# Reshaping a minibinder against a sigma-70 factor

The surface this binder covers is mostly helical, a mix of greasy side chains and long basic ones, edged by loops that carry acidic residues. It belongs to an RNA polymerase sigma-70 factor from Actinomycetes, and the sequence here may be just one domain of that protein. The binder is a 71-residue helical miniprotein that presents mainly its second helix to the target.

Target sequence: MTSDDRRQRFEALAPAVIDAIRRYLARRTDPATADDVLSETLLICWRRLDEMPGEHLPWAYGVARRCLANAERAHRRQERLAVRIAALDGFVVAPPEPADDELAAAMAGLRGEDAEILRLWAWEDLAPAQIAAVLGITANATSIRLHRAKQRLRDELRKTGAAAGHEESTEGRRP

Starting binder: DKKKEFKKALEELEKYAEKAKKKGDPYYYKLKFYLKYYYWILDSGDFEKESDEIFDKLKKIVDKVKKKYKK

The predicted pose of the binder on its target:
Amino acid sequence: MTSDDRRQRFEALAPAVIDAIRRYLARRTDPATADDVLSETLLICWRRLDEMPGEHLPWAYGVARRCLANAERAHRRQERLAVRIAALDGFVVAPPEPADDELAAAMAGLRGEDAEILRLWAWEDLAPAQIAAVLGITANATSIRLHRAKQRLRDELRKTGAAAGHEESTEGRRP
Amino acid sequence: DKKKEFKKALEELEKYAEKAKKKGDPYYYKLKFYLKYYYWILDSGDFEKESDEIFDKLKKIVDKVKKKYKK
Repeated sequence: MTSDDRRQRFEALAPAVIDAIRRYLARRTDPATADDVLSETLLICWRRLDEMPGEHLPWAYGVARRCLANAERAHRRQERLAVRIAALDGFVVAPPEPADDELAAAMAGLRGEDAEILRLWAWEDLAPAQIAAVLGITANATSIRLHRAKQRLRDELRKTGAAAGHEESTEGRRP
Repeated sequence: DKKKEFKKALEELEKYAEKAKKKGDPYYYKLKFYLKYYYWILDSGDFEKESDEIFDKLKKIVDKVKKKYKK
């Protein structure tokens, strides 16, 4: 592929990739981190353009996911050395509803990997084969994990609902 | 029939999710997650076993959303 052909192909797909990845990151991190991760994601997409499949968005989400994980690890290291309060502000996905939001509380009770597979399913609206491309695992493994993650979410929603009820009655005594 | 009423509540929630989407309201993604989850519950067969509790939770969500967009 000529240099001109690579550039034309990237320019053709870039608006959709930028839009999707920007929204993906906005749901998961603060604006400053999102801009940095988007830039890194696009650079990798350009460098590895020949590896990008025809269904490019799941692949690009996979790149963004890894870039975000790297950025989050760097933030945790910096917080051990210095306090980073701004990063906490950018991580609020459901800001107006505090701990009594049953969905947010249930999602917080899940392992990070379960929560992410559920977000890919619900927010990015991806089928198991597409999620498999994001996560770098098989479609069959993805289907099994997604099903289990849904069941664990249901269990957490029952538990969170019960816990929320107990919190509202903290002044009351148990029989 | 509780299943029919549950489905009506989901359809009402879809209307509010579409309204939130048109406004660019990030609340849309919370509603979208609830829709995906409760449709999964409806299709999974668990609805029949726990319909009262599940339906009450969905109704509370719909009522909260109505208040948000009533202004």

Every structure and binding effect described here is a computational prediction, not a measurement. Each design makes one or more substitutions in the current lead, the best binder so far, and is compared with it.

## Lys30Asp

Is the Lys30Asp variant predicted to bind the target worse?

Result: No, better, and it becomes the current lead.

Lys30, on the binder's second helix, forms a salt bridge with target Asp101. Aspartate gives that up, but hydrogen bonds to the backbone of target Ala99 and Asp100 and rests against Pro98 and Leu103. Binder Tyr27 and Tyr34 also gain hydrogen bonds to target Asp100. An acid beside an acidic loop looks unpromising, but a short side chain that can accept backbone hydrogen bonds seems to let the loop settle closer.

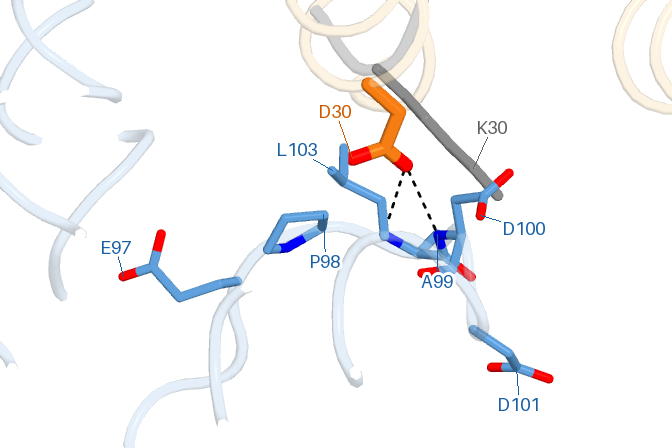
Lys30Asp beside target Pro98, Ala99, Asp100, Asp101 and Leu103, with the old side chain in gray, the new one in orange and target residues in blue. The close-ups each come from a single predicted structure, whose polar contacts are dashed; a bond that most other predictions lack is treated as absent in the text.

## Lys36Val

What does Lys36Val do to the binder's predicted binding strength?

Result: Binding strength decreases, so Lys36 stays.

This second-helix lysine lays its hydrocarbon stem against target Trp121 and Ala122, while its charged tip pairs with Asp125. Valine keeps the nonpolar contacts but cannot make the salt bridge. That loss is a likely cause, and valine is also a poorer helix former. New contacts elsewhere, including binder Lys64 with target Glu102, do not compensate.

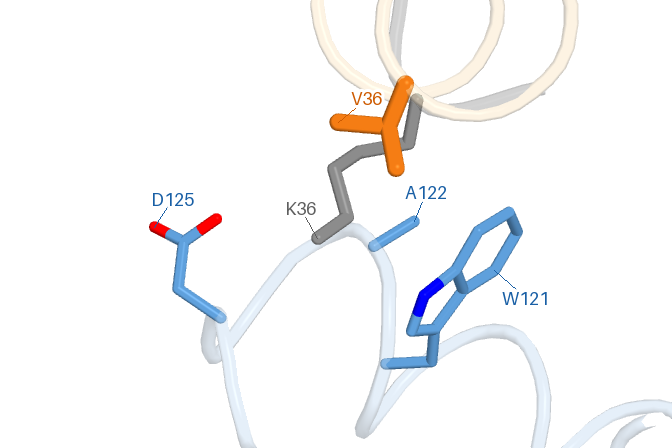
Lys36Val with target Trp121, Ala122 and Asp125.

## Phe33Val, Glu53Asp and Lys64Glu

Do Phe33Val, Glu53Asp and Lys64Glu together raise predicted binding?

Result: They don't; they lower it sharply, and the lead is unchanged.

Binder Phe33 fills a hydrophobic pocket lined by target Leu103, Met107, Leu118, Ala122, Trp123 and Leu153. The smaller valine no longer reaches Met107, Leu118 or Leu153. On the binder's third helix, Glu64 loses the lysine's salt bridge to target Asp100, and Asp53 loses a faint contact with target Arg158. An underfilled pocket is a plausible culprit, but the blame cannot be divided among the substitutions.

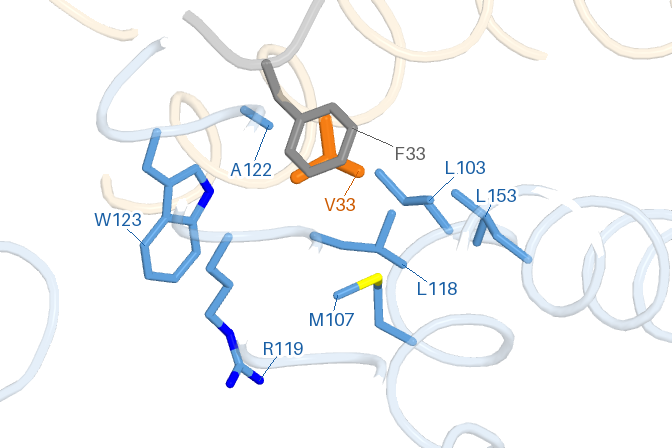
Phe33Val among target Leu103, Met107, Leu118, Ala122, Trp123 and Leu153.

## Lys32His, Phe33Leu and Tyr37Asp

Would Lys32His, Phe33Leu and Tyr37Asp be worth keeping for binding?

Result: No, predicted binding declines steeply with them.

All three sit on the binder's second helix. His32 shifts a hydrogen bond from the backbone of target Trp123 to that of Ala122. Leu33 stays in the pocket but loses target Met107, Leu118 and Trp123. Asp37 exchanges the tyrosine's broad contact with target Leu153, Arg154 and Leu157 for a salt bridge to Arg154. Nonpolar contact shrinks at neighboring sites, though this design alone cannot say which loss matters.

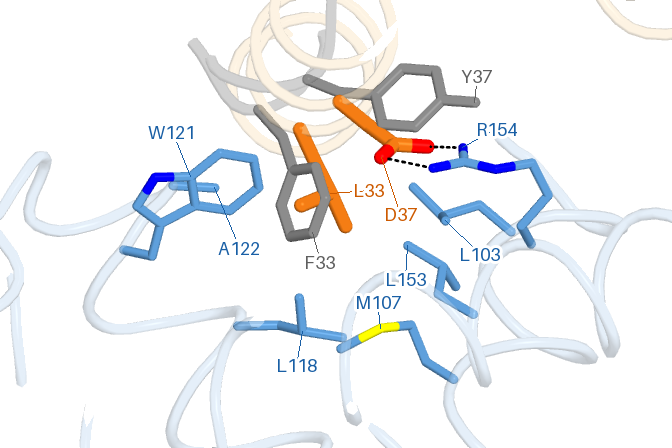
Phe33Leu and Tyr37Asp with target Leu103, Met107, Leu118, Trp121, Ala122, Leu153 and Arg154.

## Tyr37Asp

If we introduce Tyr37Asp by itself, does predicted binding go down?

Result: Yes, it drops steeply, and Tyr37 stays.

The aspartate again pairs with target Arg154, and it touches Trp121, but it leaves Leu153 and Leu157 without the ring that covered them. A salt bridge appears to be poor payment for that hydrophobic contact. This substitution alone could account for the previous design's decline, which therefore says little about His32 or Leu33.

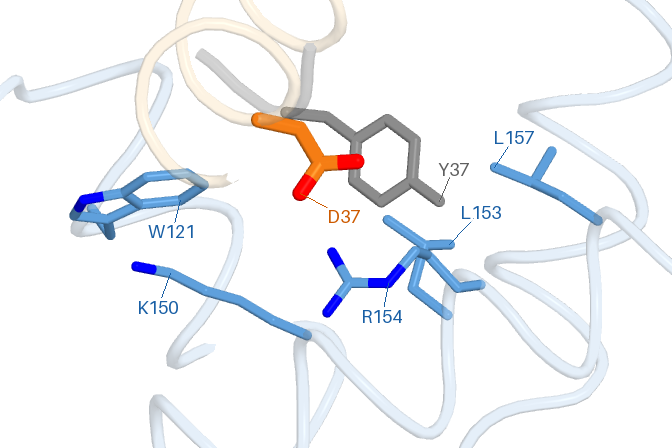
Tyr37Asp with target Trp121, Lys150, Leu153, Arg154 and Leu157.

## Asp30His, Phe33Leu and Glu50Gln

Could Asp30His, Phe33Leu and Glu50Gln give the binder a tighter hold?

Result: No, the modelled hold is looser, and none is carried forward.

His30 hydrogen bonds to target Asp101 instead of the loop backbone, and binder Tyr27 and Tyr34 lose their hydrogen bonds to target Asp100. Leu33 falls short of target Leu118, Trp123 and Leu153. In the loop after the binder's second helix, Gln50 only grazes target Arg154 and Arg158, whereas glutamate formed a salt bridge with Arg158. Any of these changes could contribute.

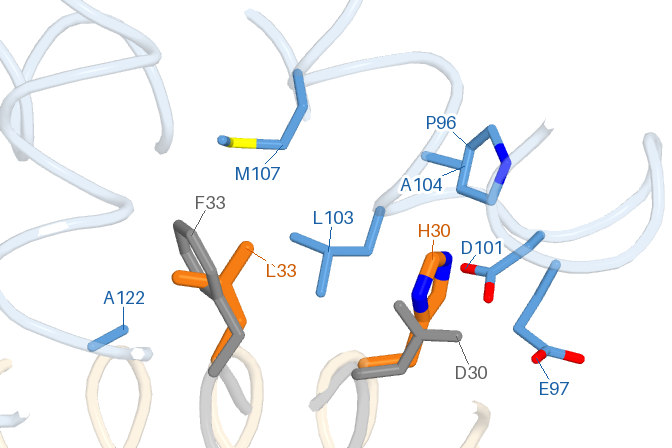
Phe33Leu and Asp30His with target Asp101, Leu103, Met107 and Ala122.

## Lys32Arg

Is the Lys32Arg variant expected to bind the target worse?

Result: Yes, worse, so Lys32 remains.

The binder's lysine hydrogen bonds to the backbone of target Trp123. Arginine keeps that bond, adds one to the backbone of Ala122 and forms a salt bridge with Asp125. These contacts do not explain the decline, a reminder that extra polar interactions need not make a better design.

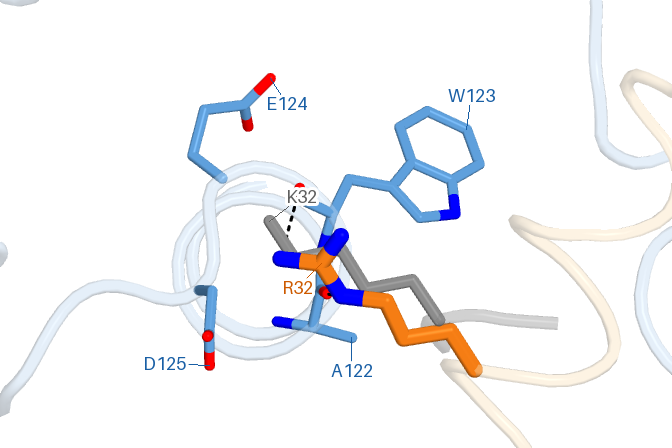
Lys32Arg with target Ala122, Trp123, Glu124 and Asp125.

## Glu50Ser

How does Glu50Ser affect predicted binding strength?

Result: It is essentially unaffected, and the lead keeps Glu50.

On this binder loop, serine replaces the salt bridge to target Arg158 with a hydrogen bond to the same residue. The charge seems dispensable, perhaps because water weakens ion pairs at the rim of an interface.

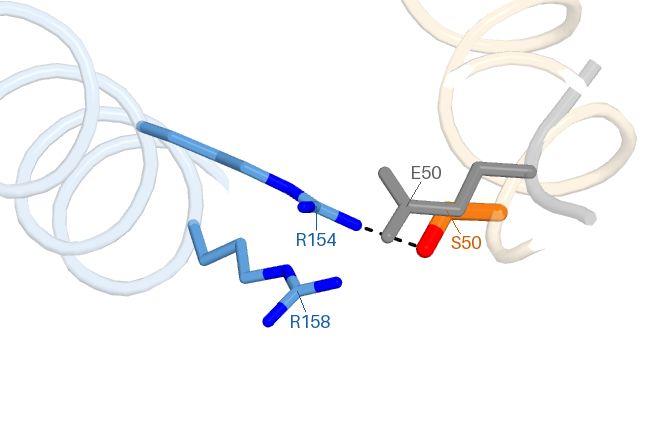
Glu50Ser with target Arg154 and Arg158.

## Tyr37Arg

Does Tyr37Arg raise predicted binding?

Result: It doesn't; it lowers it drastically, and the substitution is dropped.

The variant cannot be placed on the target with confidence, so there are no new contacts to interpret. What it removes is the ring lying across target Leu153, Arg154 and Leu157. With both an acid and a base faring badly, the reasonable inference is that this site favors a large, uncharged side chain.

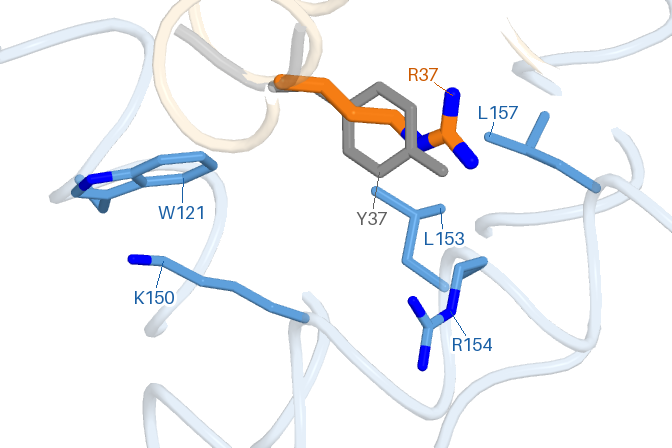
Tyr37Arg with target Trp121, Lys150, Leu153, Arg154 and Leu157.

## Tyr34Trp

Would Tyr34Trp be worth keeping for binding?

Result: Yes, predicted binding improves, and this design becomes the current lead.

Tyr34, on the binder's second helix, touches target Asp100 and Leu103, hydrogen bonding to the former and to the backbone of the latter. The larger tryptophan lacks those bonds in this model but spans from target Leu103 to Leu157. Binder Tyr27 also loses contact with target Asp100. Covering both leucines probably outweighs the polar losses.

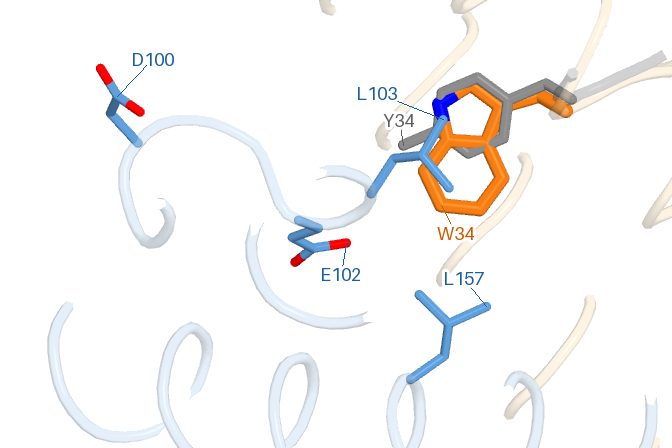
Tyr34Trp with target Asp100, Glu102, Leu103 and Leu157.

## Lys7Leu

If we introduce Lys7Leu, does predicted binding go down?

Result: No, it holds steady, and the lead stays as it is.

Position 7 lies on the binder's first helix, away from the interface. Neither lysine nor leucine makes a lasting contact with the target, which fits the lack of effect.

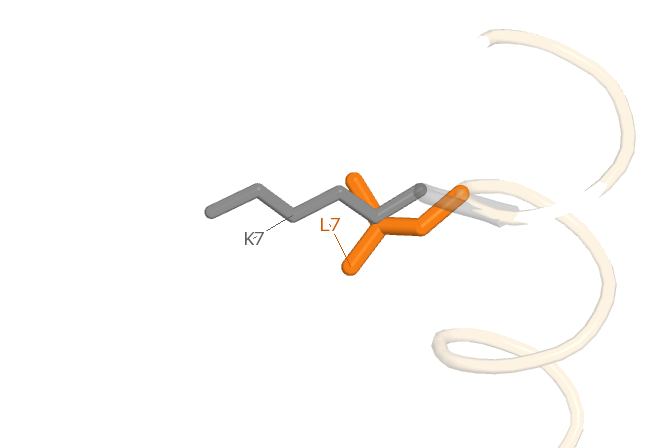
Lys7Leu, with no target residue close enough to be drawn.

## Asp30Asn

Could Asp30Asn give the binder a tighter hold?

Result: No, the modelled hold stays similar, so Asp30 is retained.

In the lead that carries Trp34, binder Asp30 sits near the like charge of target Asp101. Asparagine turns that encounter into a hydrogen bond, with no clear benefit. This suggests that the earlier gain over lysine owes more to a short polar side chain than to negative charge.

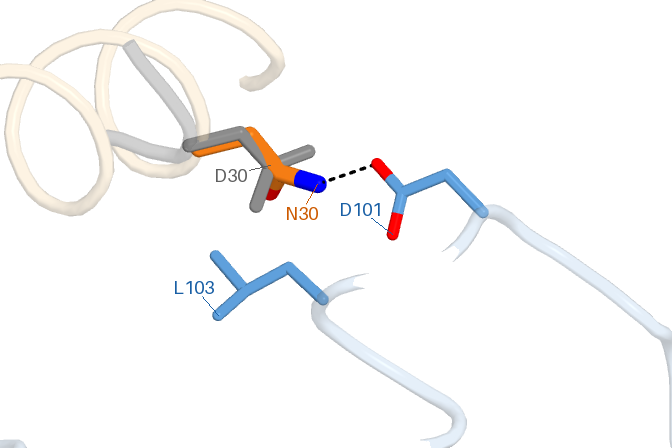
Asp30Asn with target Asp101 and Leu103.

## Tyr29Asp, Phe33Met and Gly45Pro

Is the variant with Tyr29Asp, Phe33Met and Gly45Pro predicted to bind worse?

Result: No, better, and all three substitutions enter the current lead.

On the binder's second helix, Asp29 converts the tyrosine's hydrogen bond with target Arg27 into a salt bridge and preserves the contacts with Trp123. Met33, long and flexible, still reaches target Leu103, Met107, Leu118 and Ala122, and adds Arg119 while giving up Trp123 and Leu153. Pro45 stays clear of the target, though it may stiffen its binder loop. Each could help, but none is tested alone.

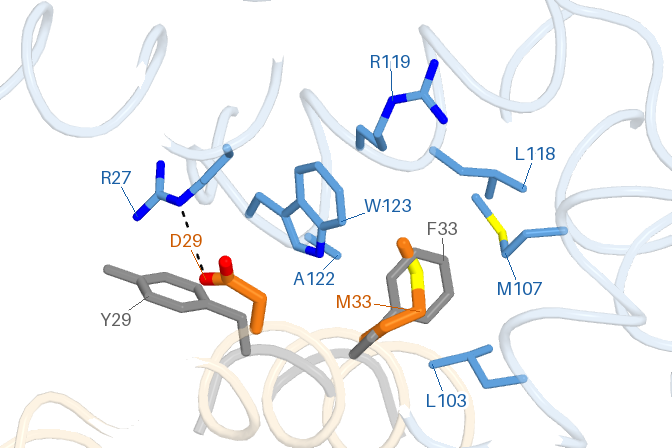
Phe33Met and Tyr29Asp with target Arg27, Leu103, Met107, Leu118, Arg119, Ala122 and Trp123.

## Tyr27Glu, Asp30Thr and Glu53Leu

What do Tyr27Glu, Asp30Thr and Glu53Leu do to predicted binding strength?

Result: They leave it about the same and are not adopted.

Binder Glu27 loses the tyrosine's contact with target Asp100. Thr30 still touches target Leu103 but drops the hydrogen bond to the Asp100 backbone, and position 53 is out of contact either way. Meanwhile, binder Asp46 replaces Glu50 as the salt-bridge partner of target Arg154. The rim appears adaptable, although opposing effects could be cancelling.

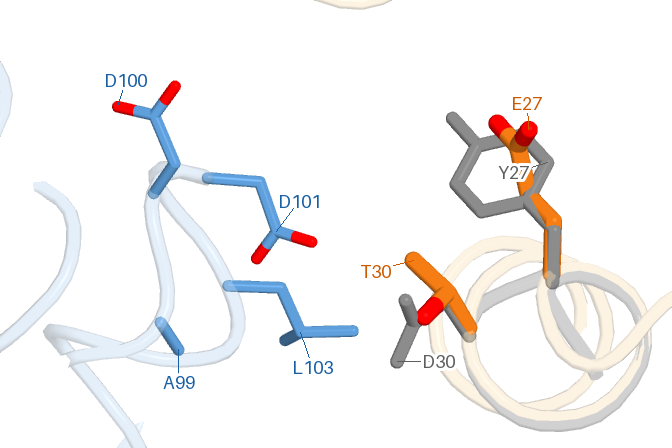
Asp30Thr and Tyr27Glu with target Ala99, Asp100, Asp101 and Leu103.

## Ile41Arg

Does Ile41Arg raise predicted binding?

Result: It doesn't; binding is flat, and Ile41 stays.

Near the end of the binder's second helix, isoleucine only brushes target Arg154. Arginine lies against it more fully, but brings positive charge near target Arg158, and binder Glu50 loses its salt bridge to Arg154. The gain and the costs may offset each other.

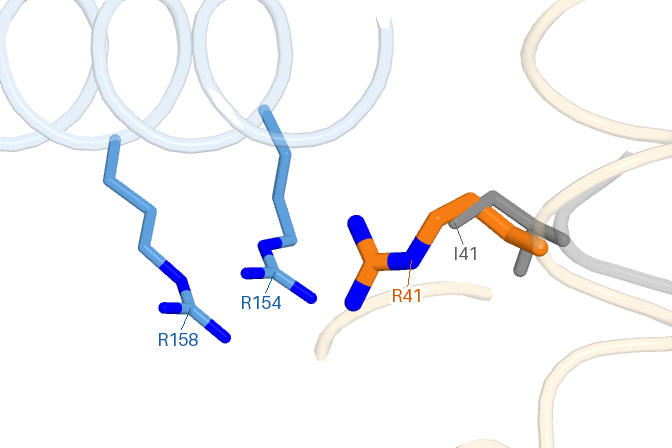
Ile41Arg with target Arg154 and Arg158.

## What this target wants from a binder

The best design overall carries Tyr29Asp, Lys30Asp, Phe33Met, Tyr34Trp and Gly45Pro. It is predicted to bind far better than the starting binder, with a confidently modelled interface.

Final binder: DKKKEFKKALEELEKYAEKAKKKGDPYYDDLKMWLKYYYWILDSPDFEKESDEIFDKLKKIVDKVKKKYKK

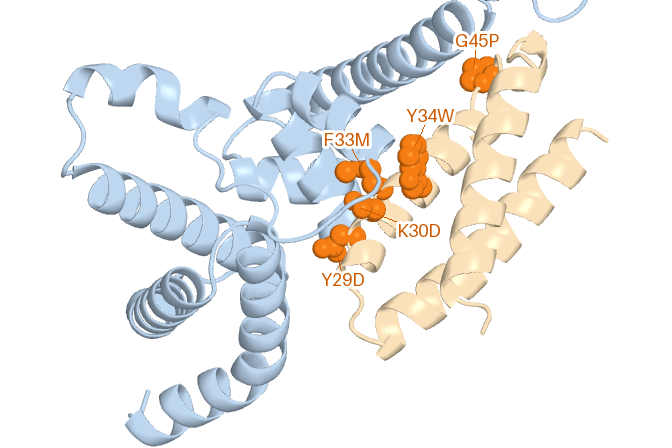
The final complex, with the target in pale blue, the binder in pale orange and the side chains that differ from the start as orange spheres.

The predictions favor large, uncharged side chains along the binder's second helix. Tyr37 covers target Leu153 and Leu157, and Trp34 links target Leu103 to Leu157. Methionine or phenylalanine at binder position 33 reaches target Met107 and Leu118. Binder Trp40 rests against target Trp121 and Arg154, though its importance is untested.

Around this core, they favor a short polar residue at binder position 30, beside the target's acidic loop, and lysines at 32 and 36, the latter pairing with target Asp125. Binder Asp29 complements target Arg27, although its benefit is seen only in combination. Binder positions 7, 41 and 50 tolerate the single substitutions tried.

Above all, the predictions argue against a charge at binder position 37. They also disfavor valine at 36, arginine at 32 and, less certainly, valine or leucine at 33. On this surface, a new salt bridge looks like a poor reason to give up hydrophobic coverage.